# Substitutions in a minibinder against a bacterial Tyr recombinase domain-containing protein

Target sequence: MKERKHLSEQEVHSLISSLPDSINHIRNQCLIAVCFSHGLRASELTGLMLSDVNMDEKTIHITRLKNGLSTNQPLQSLEYQLLIQWLEQRNTSVHYAEPWLFLSRKGGRLSRQQIFRIIRDSGLSADLNIAAHPHMLRHACGYALADRGTDTRLIQDYLGHRNIQHTVLYTASNVARFRSIKL

Starting binder sequence: DEEEEEIDEALYEIFSELYNIFVKLSKKFKKKGPDKKAGKIVEKIIDFFENLLDELYDKMEEREA

A model of the two together, with the target as the first chain:
Amino acid sequence: MKERKHLSEQEVHSLISSLPDSINHIRNQCLIAVCFSHGLRASELTGLMLSDVNMDEKTIHITRLKNGLSTNQPLQSLEYQLLIQWLEQRNTSVHYAEPWLFLSRKGGRLSRQQIFRIIRDSGLSADLNIAAHPHMLRHACGYALADRGTDTRLIQDYLGHRNIQHTVLYTASNVARFRSIKL
Amino acid sequence: DEEEEEIDEALYEIFSELYNIFVKLSKKFKKKGPDKKAGKIVEKIIDFFENLLDELYDKMEEREA
């Protein structure tokens, strides 16, 4: 049976809300919300720095890898609230001076494999029917934007796509984007 | 070209399916301390597929550039 390639928006919220209480609870909620909100690859998520986030302007700088388009994007409501909580907790750590937005328990930069593990484990905690991993969150971002009727080019720029084919995938099944066409 | 795209897409679907199976299998060994050797093997397999999926996804996105 063919497995689906993305999580629904509701399933993303389940990942965030179903995390067990732990010392890393707020960090993990926040990183999942940021990953979904900006359609990040795991390596892009691990590379986020404190200096990339502007809490006063409610913006985040997204550096795209693989020659992708880097952008400044607005922080979404849920991720902003989680960032407040995470930054409060992070500021009390002995590792507060580290440059990375998300820190391991030992104060280092999170590895790509740690991101995969965090998201996989959150999917297991939410009892999802499919194993969650970072690109499912990136796809979920694309599909959620398409479901809202967002212009294809804007989605392409937001996700940092160099090629429109992946963006077309997100928009191809969206009948709503065609309803404004009048001949 | 088109043949390579079809192969990559098929591999992605297969690897995604296998990954899901091993993640589900890992639930059994996380709950049983006596099975820690099997659990370590399953975890290594999961890590292997995570790396493959990530690399394959990047390849598919780059080729389309």
């Amino acid at each position: 049976m063919k497995e689906r390639k993305h999580l629904s928006e509701q399933e993303v919220h389940s990942l965030i809300s179903s995390l067990p209480d732990s010392i890393n609870h707020i960090r993990n909620q926040c990183l999942i919300a940021v990953c979904f909100s900006h359609g990040l690859r795991a390596s892009e998520l691990t590379g986020l720095m404190l200096s990339d986030v502007n809490m006063d302007e409610k913006t985040i700088h997204i550096t795209r890898l693989k020659n992708g388009l880097s952008t400044n994007q607005p922080l979404q409501s849920l991720e902003y609230q989680l960032l407040i909580q995470w930054l409060e907790q992070r500021n009390t750590s002995v590792h507060y001076a580290e440059p990375w937005l998300f820190l391991s328990r030992k104060g280092g930069r999170l590895s790509r494999q740690q991101i995969f593990r965090i998201i996989r484990d959150s999917g297991l905690s939410a009892d999802l029917n499919i194993a969650a991993h970072p690109h499912m969150l990136r796809h979920a971002c694309g599909y959620a934007l398409a479901d809202r009727g967002t212009d294809t080019r804007l989605i392409q720029d937001y996700l940092g796509h160099r090629n429109i084919q992946h963006t077309v995938l997100y928009t191809a099944s969206n009948v709503a984007r065609f309803r404004s066409i009048k001949l | 070209d088109e043949e390579e795209e079809e192969i990559d897409e098929a591999l992605y679907e297969i690897f995604s399916e296998l990954y899901n199976i091993f993640v589900k299998l890992s639930k059994k060994f996380k709950k049983k301390g006596p099975d820690k050797k099997a659990g370590k093997i399953v975890e290594k397999i999961i890590d292997f597929f995570e790396n493959l999926l990530d690399e394959l996804y990047d390849k598919m996105e780059e080729r389309e550039a």

The target is a bacterial Tyr recombinase domain-containing protein, possibly represented here by a single domain. The 65-residue binder meets it with two helices. Helix 1 lies against the target's N-terminus, Leu124 and the stretch from Ile130 to His135. Helix 2 crosses target Phe116 and a basic surface that includes Arg41, Arg112, Arg120 and Arg138.

All structures and binding effects are computed, and none has been measured. Each mutant is compared with its parent, the best design up to that point.

## Glu64Asp

Binder Glu64, in the C-terminal loop, has no stable contact with the target. Shortening it to Asp is predicted to strengthen binding, and this mutant becomes the parent. Asp64 only grazes target Asn163, while distant binder Asn20 gains a hydrogen bond to target Glu3. The local contacts do not explain the gain.

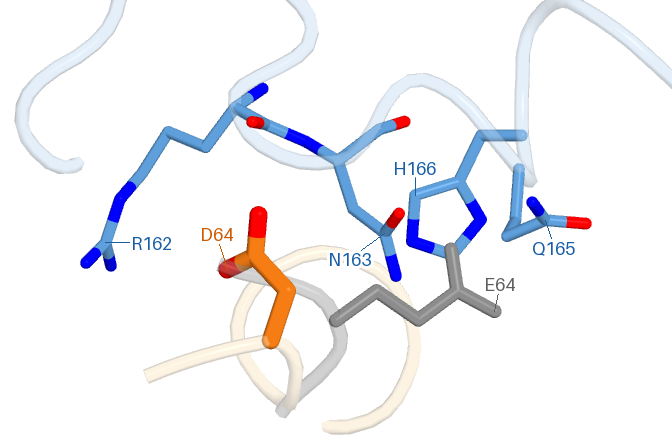
Glu64Asp, with the old side chain in gray, the new one in orange, and target Arg162, Asn163, Gln165 and His166 in blue. Only one of the repeated predictions is pictured each time, with dashes for its possible hydrogen bonds; some don't hold up in repeat predictions, and the text doesn't count them.

## Ser26Leu

Ser26 in binder helix 1 brushes target Leu124. Leu is predicted to be tolerated, with no clear gain, and the parent is kept. It makes marginal contact with target Arg120, which loses its salt bridge to binder Glu43. The position appears to have room for a larger side chain.

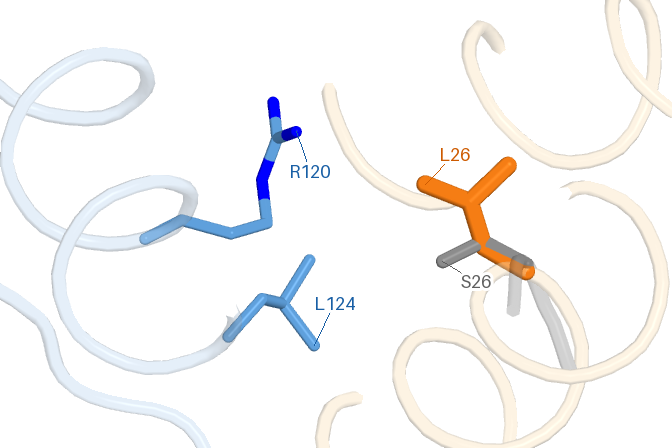
Ser26Leu beside target Arg120 and Leu124.

## Glu13Arg

Binder Glu13, in helix 1, lightly contacts target Lys2. Reversing its charge is predicted to weaken binding, so Glu stays. Arg13 rests against target Glu3, which loses its hydrogen bond to binder Asn20. A positive charge may be unwelcome near target Lys2, although contacts also shift farther away.

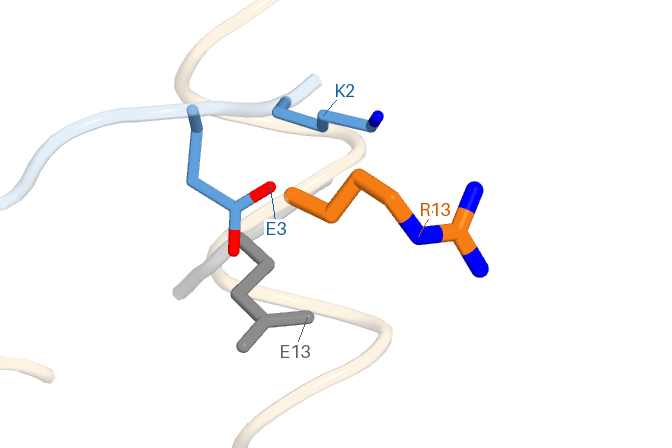
Glu13Arg with target Lys2 and Glu3.

## Glu13Pro

The same Glu13, beside target Lys2, is changed to Pro. This substitution is predicted to be harmful and is dropped. Pro13 scarcely reaches target Glu3, and binder Tyr12 loses its hydrogen bond to target His135. Proline lacks a backbone amide hydrogen and may distort the helix; like Arg, it also removes a negative charge.

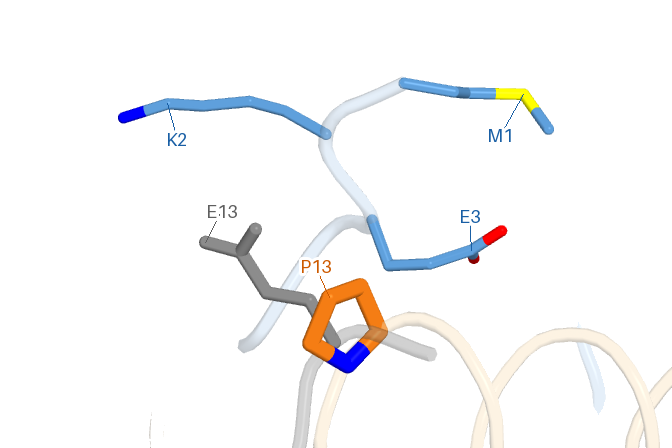
Glu13Pro near target Met1, Lys2 and Glu3.

## Asp54Thr

Asp54 in binder helix 2 lies against target Phe116, forms a salt bridge with Arg112 and hydrogen-bonds to His135. The Thr mutant is predicted to bind much more weakly and is set aside. Thr54 still touches target Arg112 and Phe116 but makes neither polar interaction, and binder Asp47 and Asp58 also lose salt bridges. The carboxylate probably anchors this part of the helix.

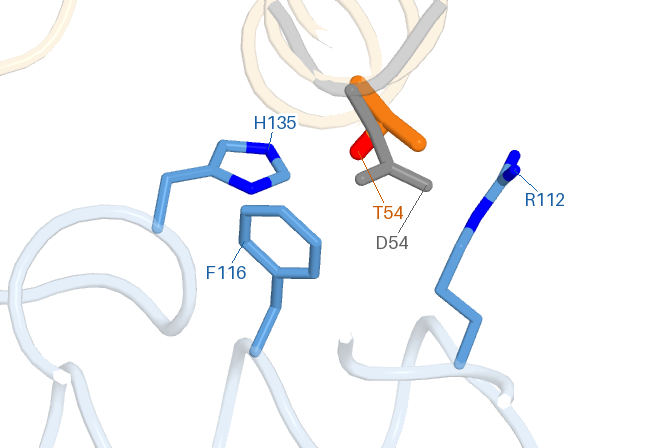
Asp54Thr with target Arg112, Phe116 and His135.

## Lys24Arg

Binder Lys24, in helix 1, just reaches target Asn129. Arg is predicted to be harmless but offers no advantage, leaving the parent unchanged. The same faint contact persists, as might be expected of a conservative change at the rim.

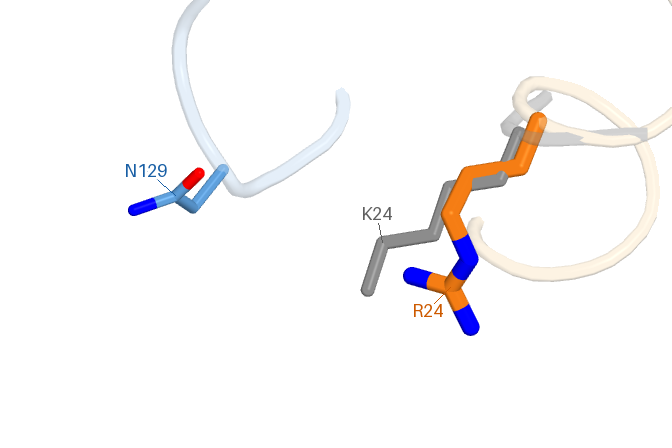
Lys24Arg beside target Asn129.

## Asn20Val

Asn20 in binder helix 1 hydrogen-bonds to target Glu3 and the backbone of Ala131. Val is predicted to diminish binding sharply and is not kept. It makes neither bond and only skims target Ala131, likely leaving a polar backbone group without a partner.

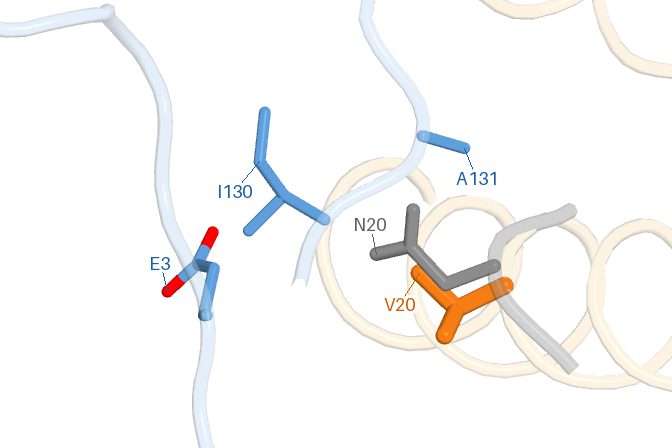
Asn20Val with target Glu3, Ile130 and Ala131.

## Glu61Arg

Binder Glu61, late in helix 2, forms salt bridges with target Arg41 and Arg138. Arg is predicted to be highly damaging, and Glu is retained. The mutant cannot be placed reliably on the target, so its contacts are unknown. Repulsion between arginines is a plausible cause.

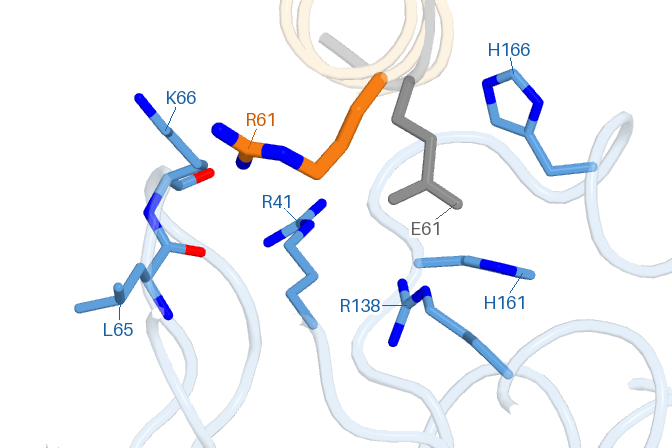
Glu61Arg overlaid on the parent's pose, with target Arg41, Leu65, Lys66, Arg138, His161 and His166.

## Asn20Leu

Leu next replaces binder Asn20, the hydrogen-bond partner of target Glu3 and Ala131. It is predicted to weaken binding greatly and is discarded. Leu20 does settle against target Ile130 and Ala131. Taken with Val, this suggests that nonpolar contact cannot replace the amide's hydrogen bonding.

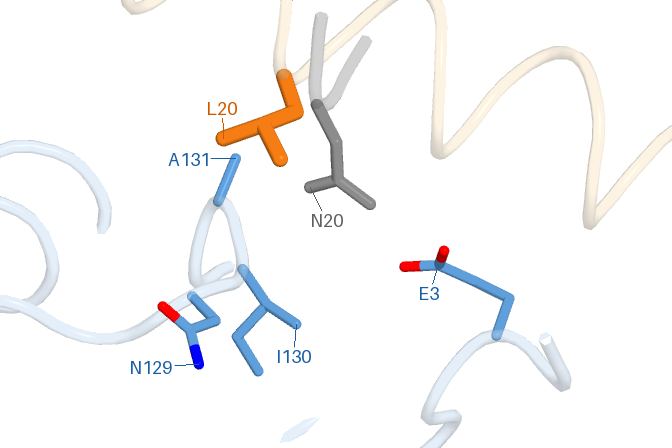
Asn20Leu with target Glu3, Asn129, Ile130 and Ala131.

## Ser26Glu

Binder Ser26, at the edge of target Leu124, is changed to Glu. This mutant is predicted to bind far more weakly, so Ser remains. Glu26 pairs with target Arg120, while binder Glu43 loses that bridge, binder Lys27 leaves target Leu124, and binder Tyr12 loses its hydrogen bond to target His135. The tolerated Leu also costs the Glu43 bridge, so the penalty may instead reflect the new charge pulling helix 1 out of place.

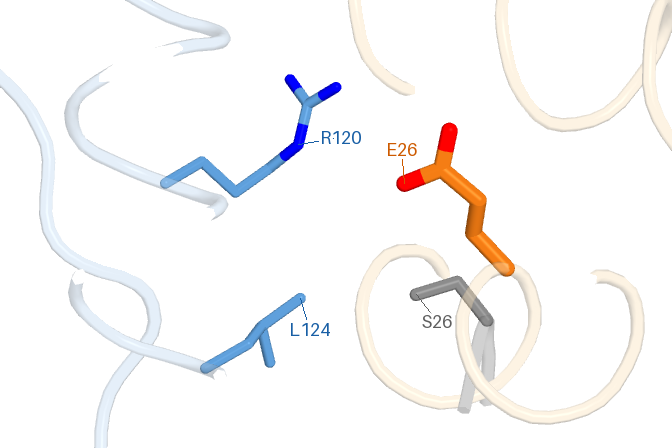
Ser26Glu beside target Arg120 and Leu124.

## Glu62Gln

Glu62 in binder helix 2 forms a salt bridge with target Lys66. Gln is predicted to leave binding about the same and is not adopted. It stays against the lysine without the charge pairing, which suggests that this bridge contributes little.

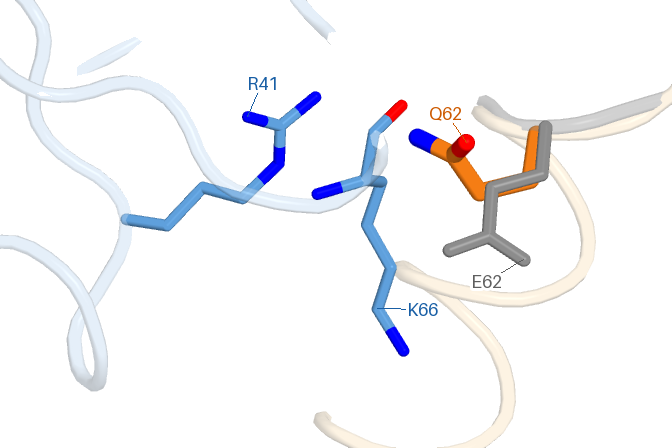
Glu62Gln with target Arg41 and Lys66.

## Val23Ile

Binder Val23, in helix 1, nestles among target Arg120, Leu124 and Ala131. Ile is predicted to diminish binding, and Val stays. Ile23 keeps the other contacts but loses target Leu124, perhaps because its extra carbon fits poorly in a snug site.

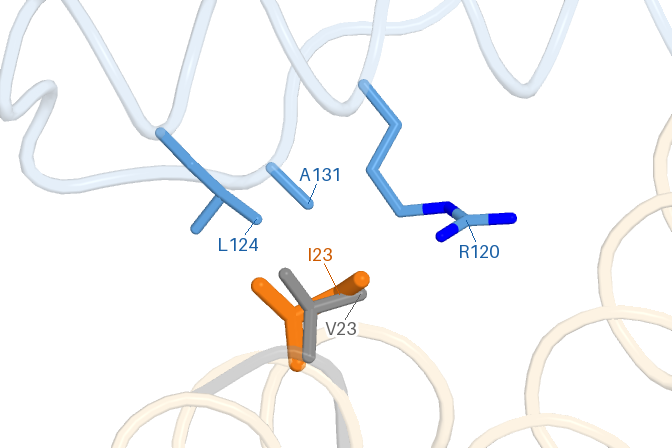
Val23Ile among target Arg120, Leu124 and Ala131.

## Glu50Ala

Glu50 in binder helix 2 rests on target Phe116 and forms a salt bridge with Arg120. Ala is predicted to boost binding, and the mutant, which also carries Asp64, becomes the parent. Ala50 gives up the bridge but still touches target Phe116. Elsewhere, binder Glu62 gains a bridge to target Arg41, and binder Asn20 loses its bond to target Glu3. A small side chain that favors helices may let helix 2 seat better.

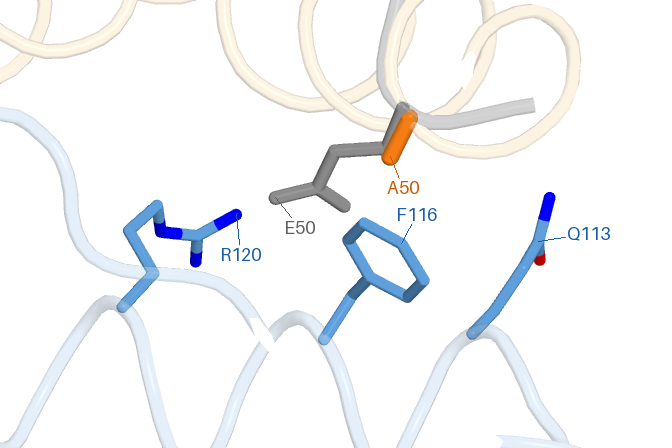
Glu50Ala with target Gln113, Phe116 and Arg120.

## Ala50Met

The binder's new Ala50, against target Phe116, is enlarged to Met. The change is predicted to be very harmful and is dropped. Met50 contacts target Gln113 as well as Phe116, but binder Ile46 parts from target Arg120, and binder Glu62 loses its links to target Arg41 and Arg162. A long side chain may prop the helix away, and Met lacks the salt bridge that could partly compensate in Glu.

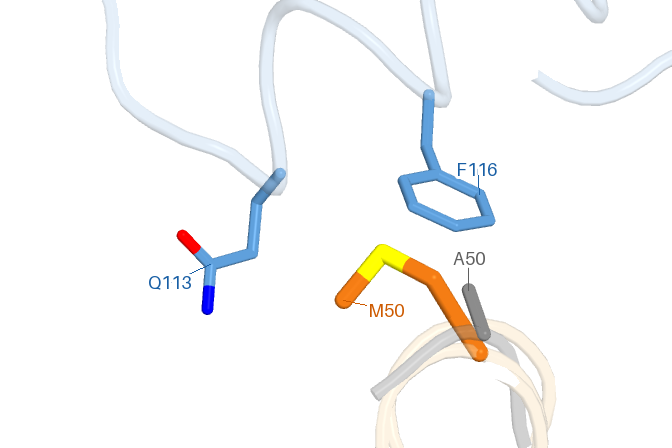
Ala50Met beside target Gln113 and Phe116.

## Asp47Tyr

In the current parent, Asp47 of helix 2 touches target Gln113 and forms a salt bridge with Arg117. Tyr is predicted to weaken binding substantially, so Asp is kept. The ring lies against target Gln113 and Phe116, but the bridge disappears, as do the links from binder Glu62 and Asp64 to target Arg162. Both lost charge and added bulk may contribute.

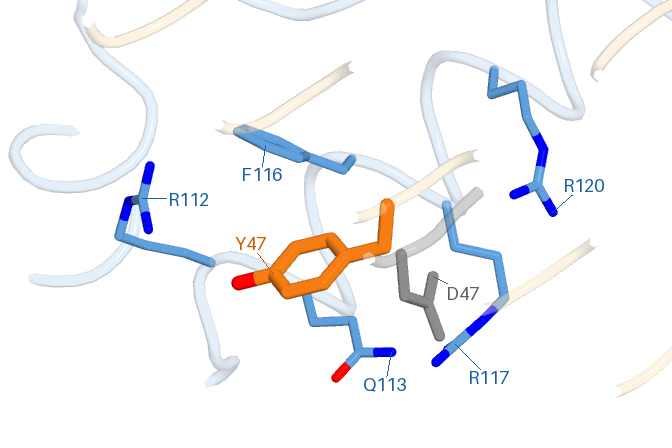
Asp47Tyr with target Arg112, Gln113, Phe116, Arg117 and Arg120.

## Glu61Asp

Binder Glu61, which bridges target Arg41 and Arg138, is shortened to Asp. The mutant is predicted to bind much more weakly and is not carried forward. Asp61 pairs only with target Arg138, and binder Glu62 also loses target Arg41. Reach apparently matters here as well as charge.

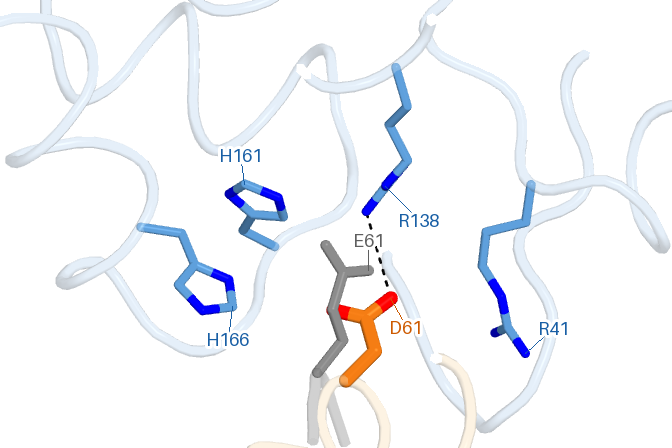
Glu61Asp with target Arg41, Arg138, His161 and His166.

## Glu61Phe

Phe now replaces binder Glu61 beside the same two target arginines. It is predicted to be severely damaging, and the parent stands. The ring meets target His166, but both bridges vanish, and binder Glu62 and Asp64 lose theirs too. Aromatic contact seems a poor exchange for a carboxylate in this basic patch.

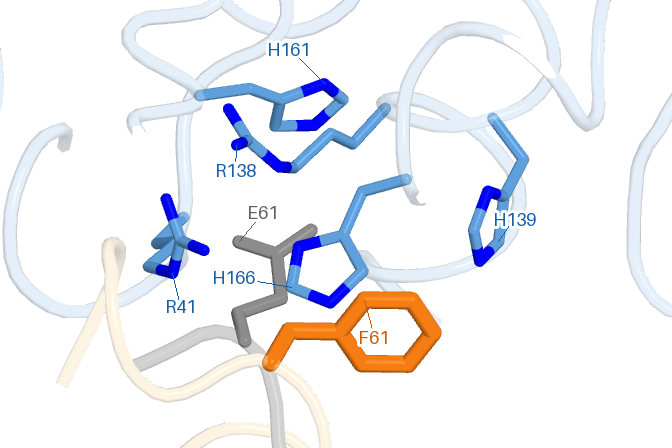
Glu61Phe among target Arg41, Arg138, His139, His161 and His166.

## Glu55Leu

Glu55 in binder helix 2 makes glancing contact with target Arg112. Leu is predicted to be tolerated without benefit, so Glu remains. Its contact is equally slight, suggesting that the position lies mostly outside the interface.

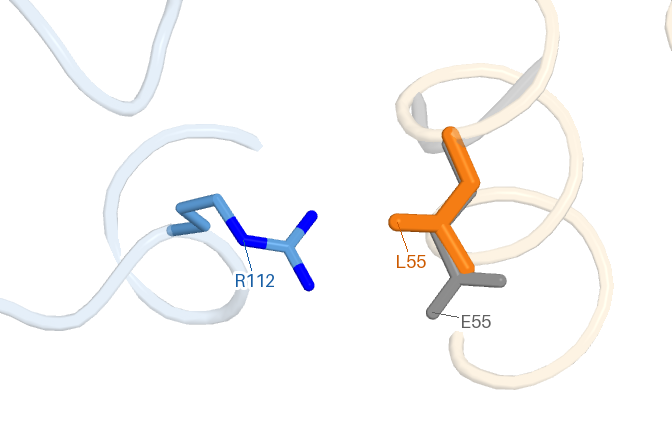
Glu55Leu near target Arg112.

## Glu50Ala+Glu64Asp

The best design overall carries Glu50Ala+Glu64Asp and is predicted to bind far more tightly than the starting binder. In its confidently modelled interface, binder Asp64 forms a salt bridge with target Arg162, a contact not seen when that substitution first appears.

Final binder sequence: DEEEEEIDEALYEIFSELYNIFVKLSKKFKKKGPDKKAGKIVEKIIDFFANLLDELYDKMEERDA

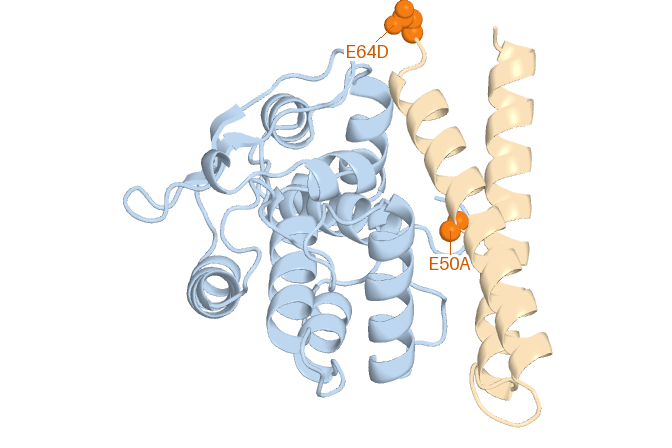
The final complex, with the target in pale blue, the binder in pale orange, and the side chains changed by Glu50Ala+Glu64Asp as orange spheres.

## What the target wants from a binder

On helix 2, the predictions favor carboxylates placed to meet the target's arginines: binder Asp47 for Arg117, Asp54 for Arg112 and nearby His135, and the full length of Glu61 for both Arg41 and Arg138. They prefer a small Ala at position 50, against target Phe116, and Asp over Glu at 64.

On helix 1, they favor Asn20 for its hydrogen bond to the backbone of target Ala131, a compact Val23 against target Leu124, and Glu13 near target Lys2. Binder Tyr12, Tyr19 and Tyr57 contact the target's histidines, but their importance is untested.

Binder positions 24, 55 and 62 accept the substitutions tried, and 26 accepts Leu. The predictions argue against nonpolar residues at 20, extra bulk at 23 or 50, Arg or Pro at 13, Glu at 26, and removal of the acids at 47, 54 or 61. A salt bridge appears to help only where it suits the fit of the whole helix.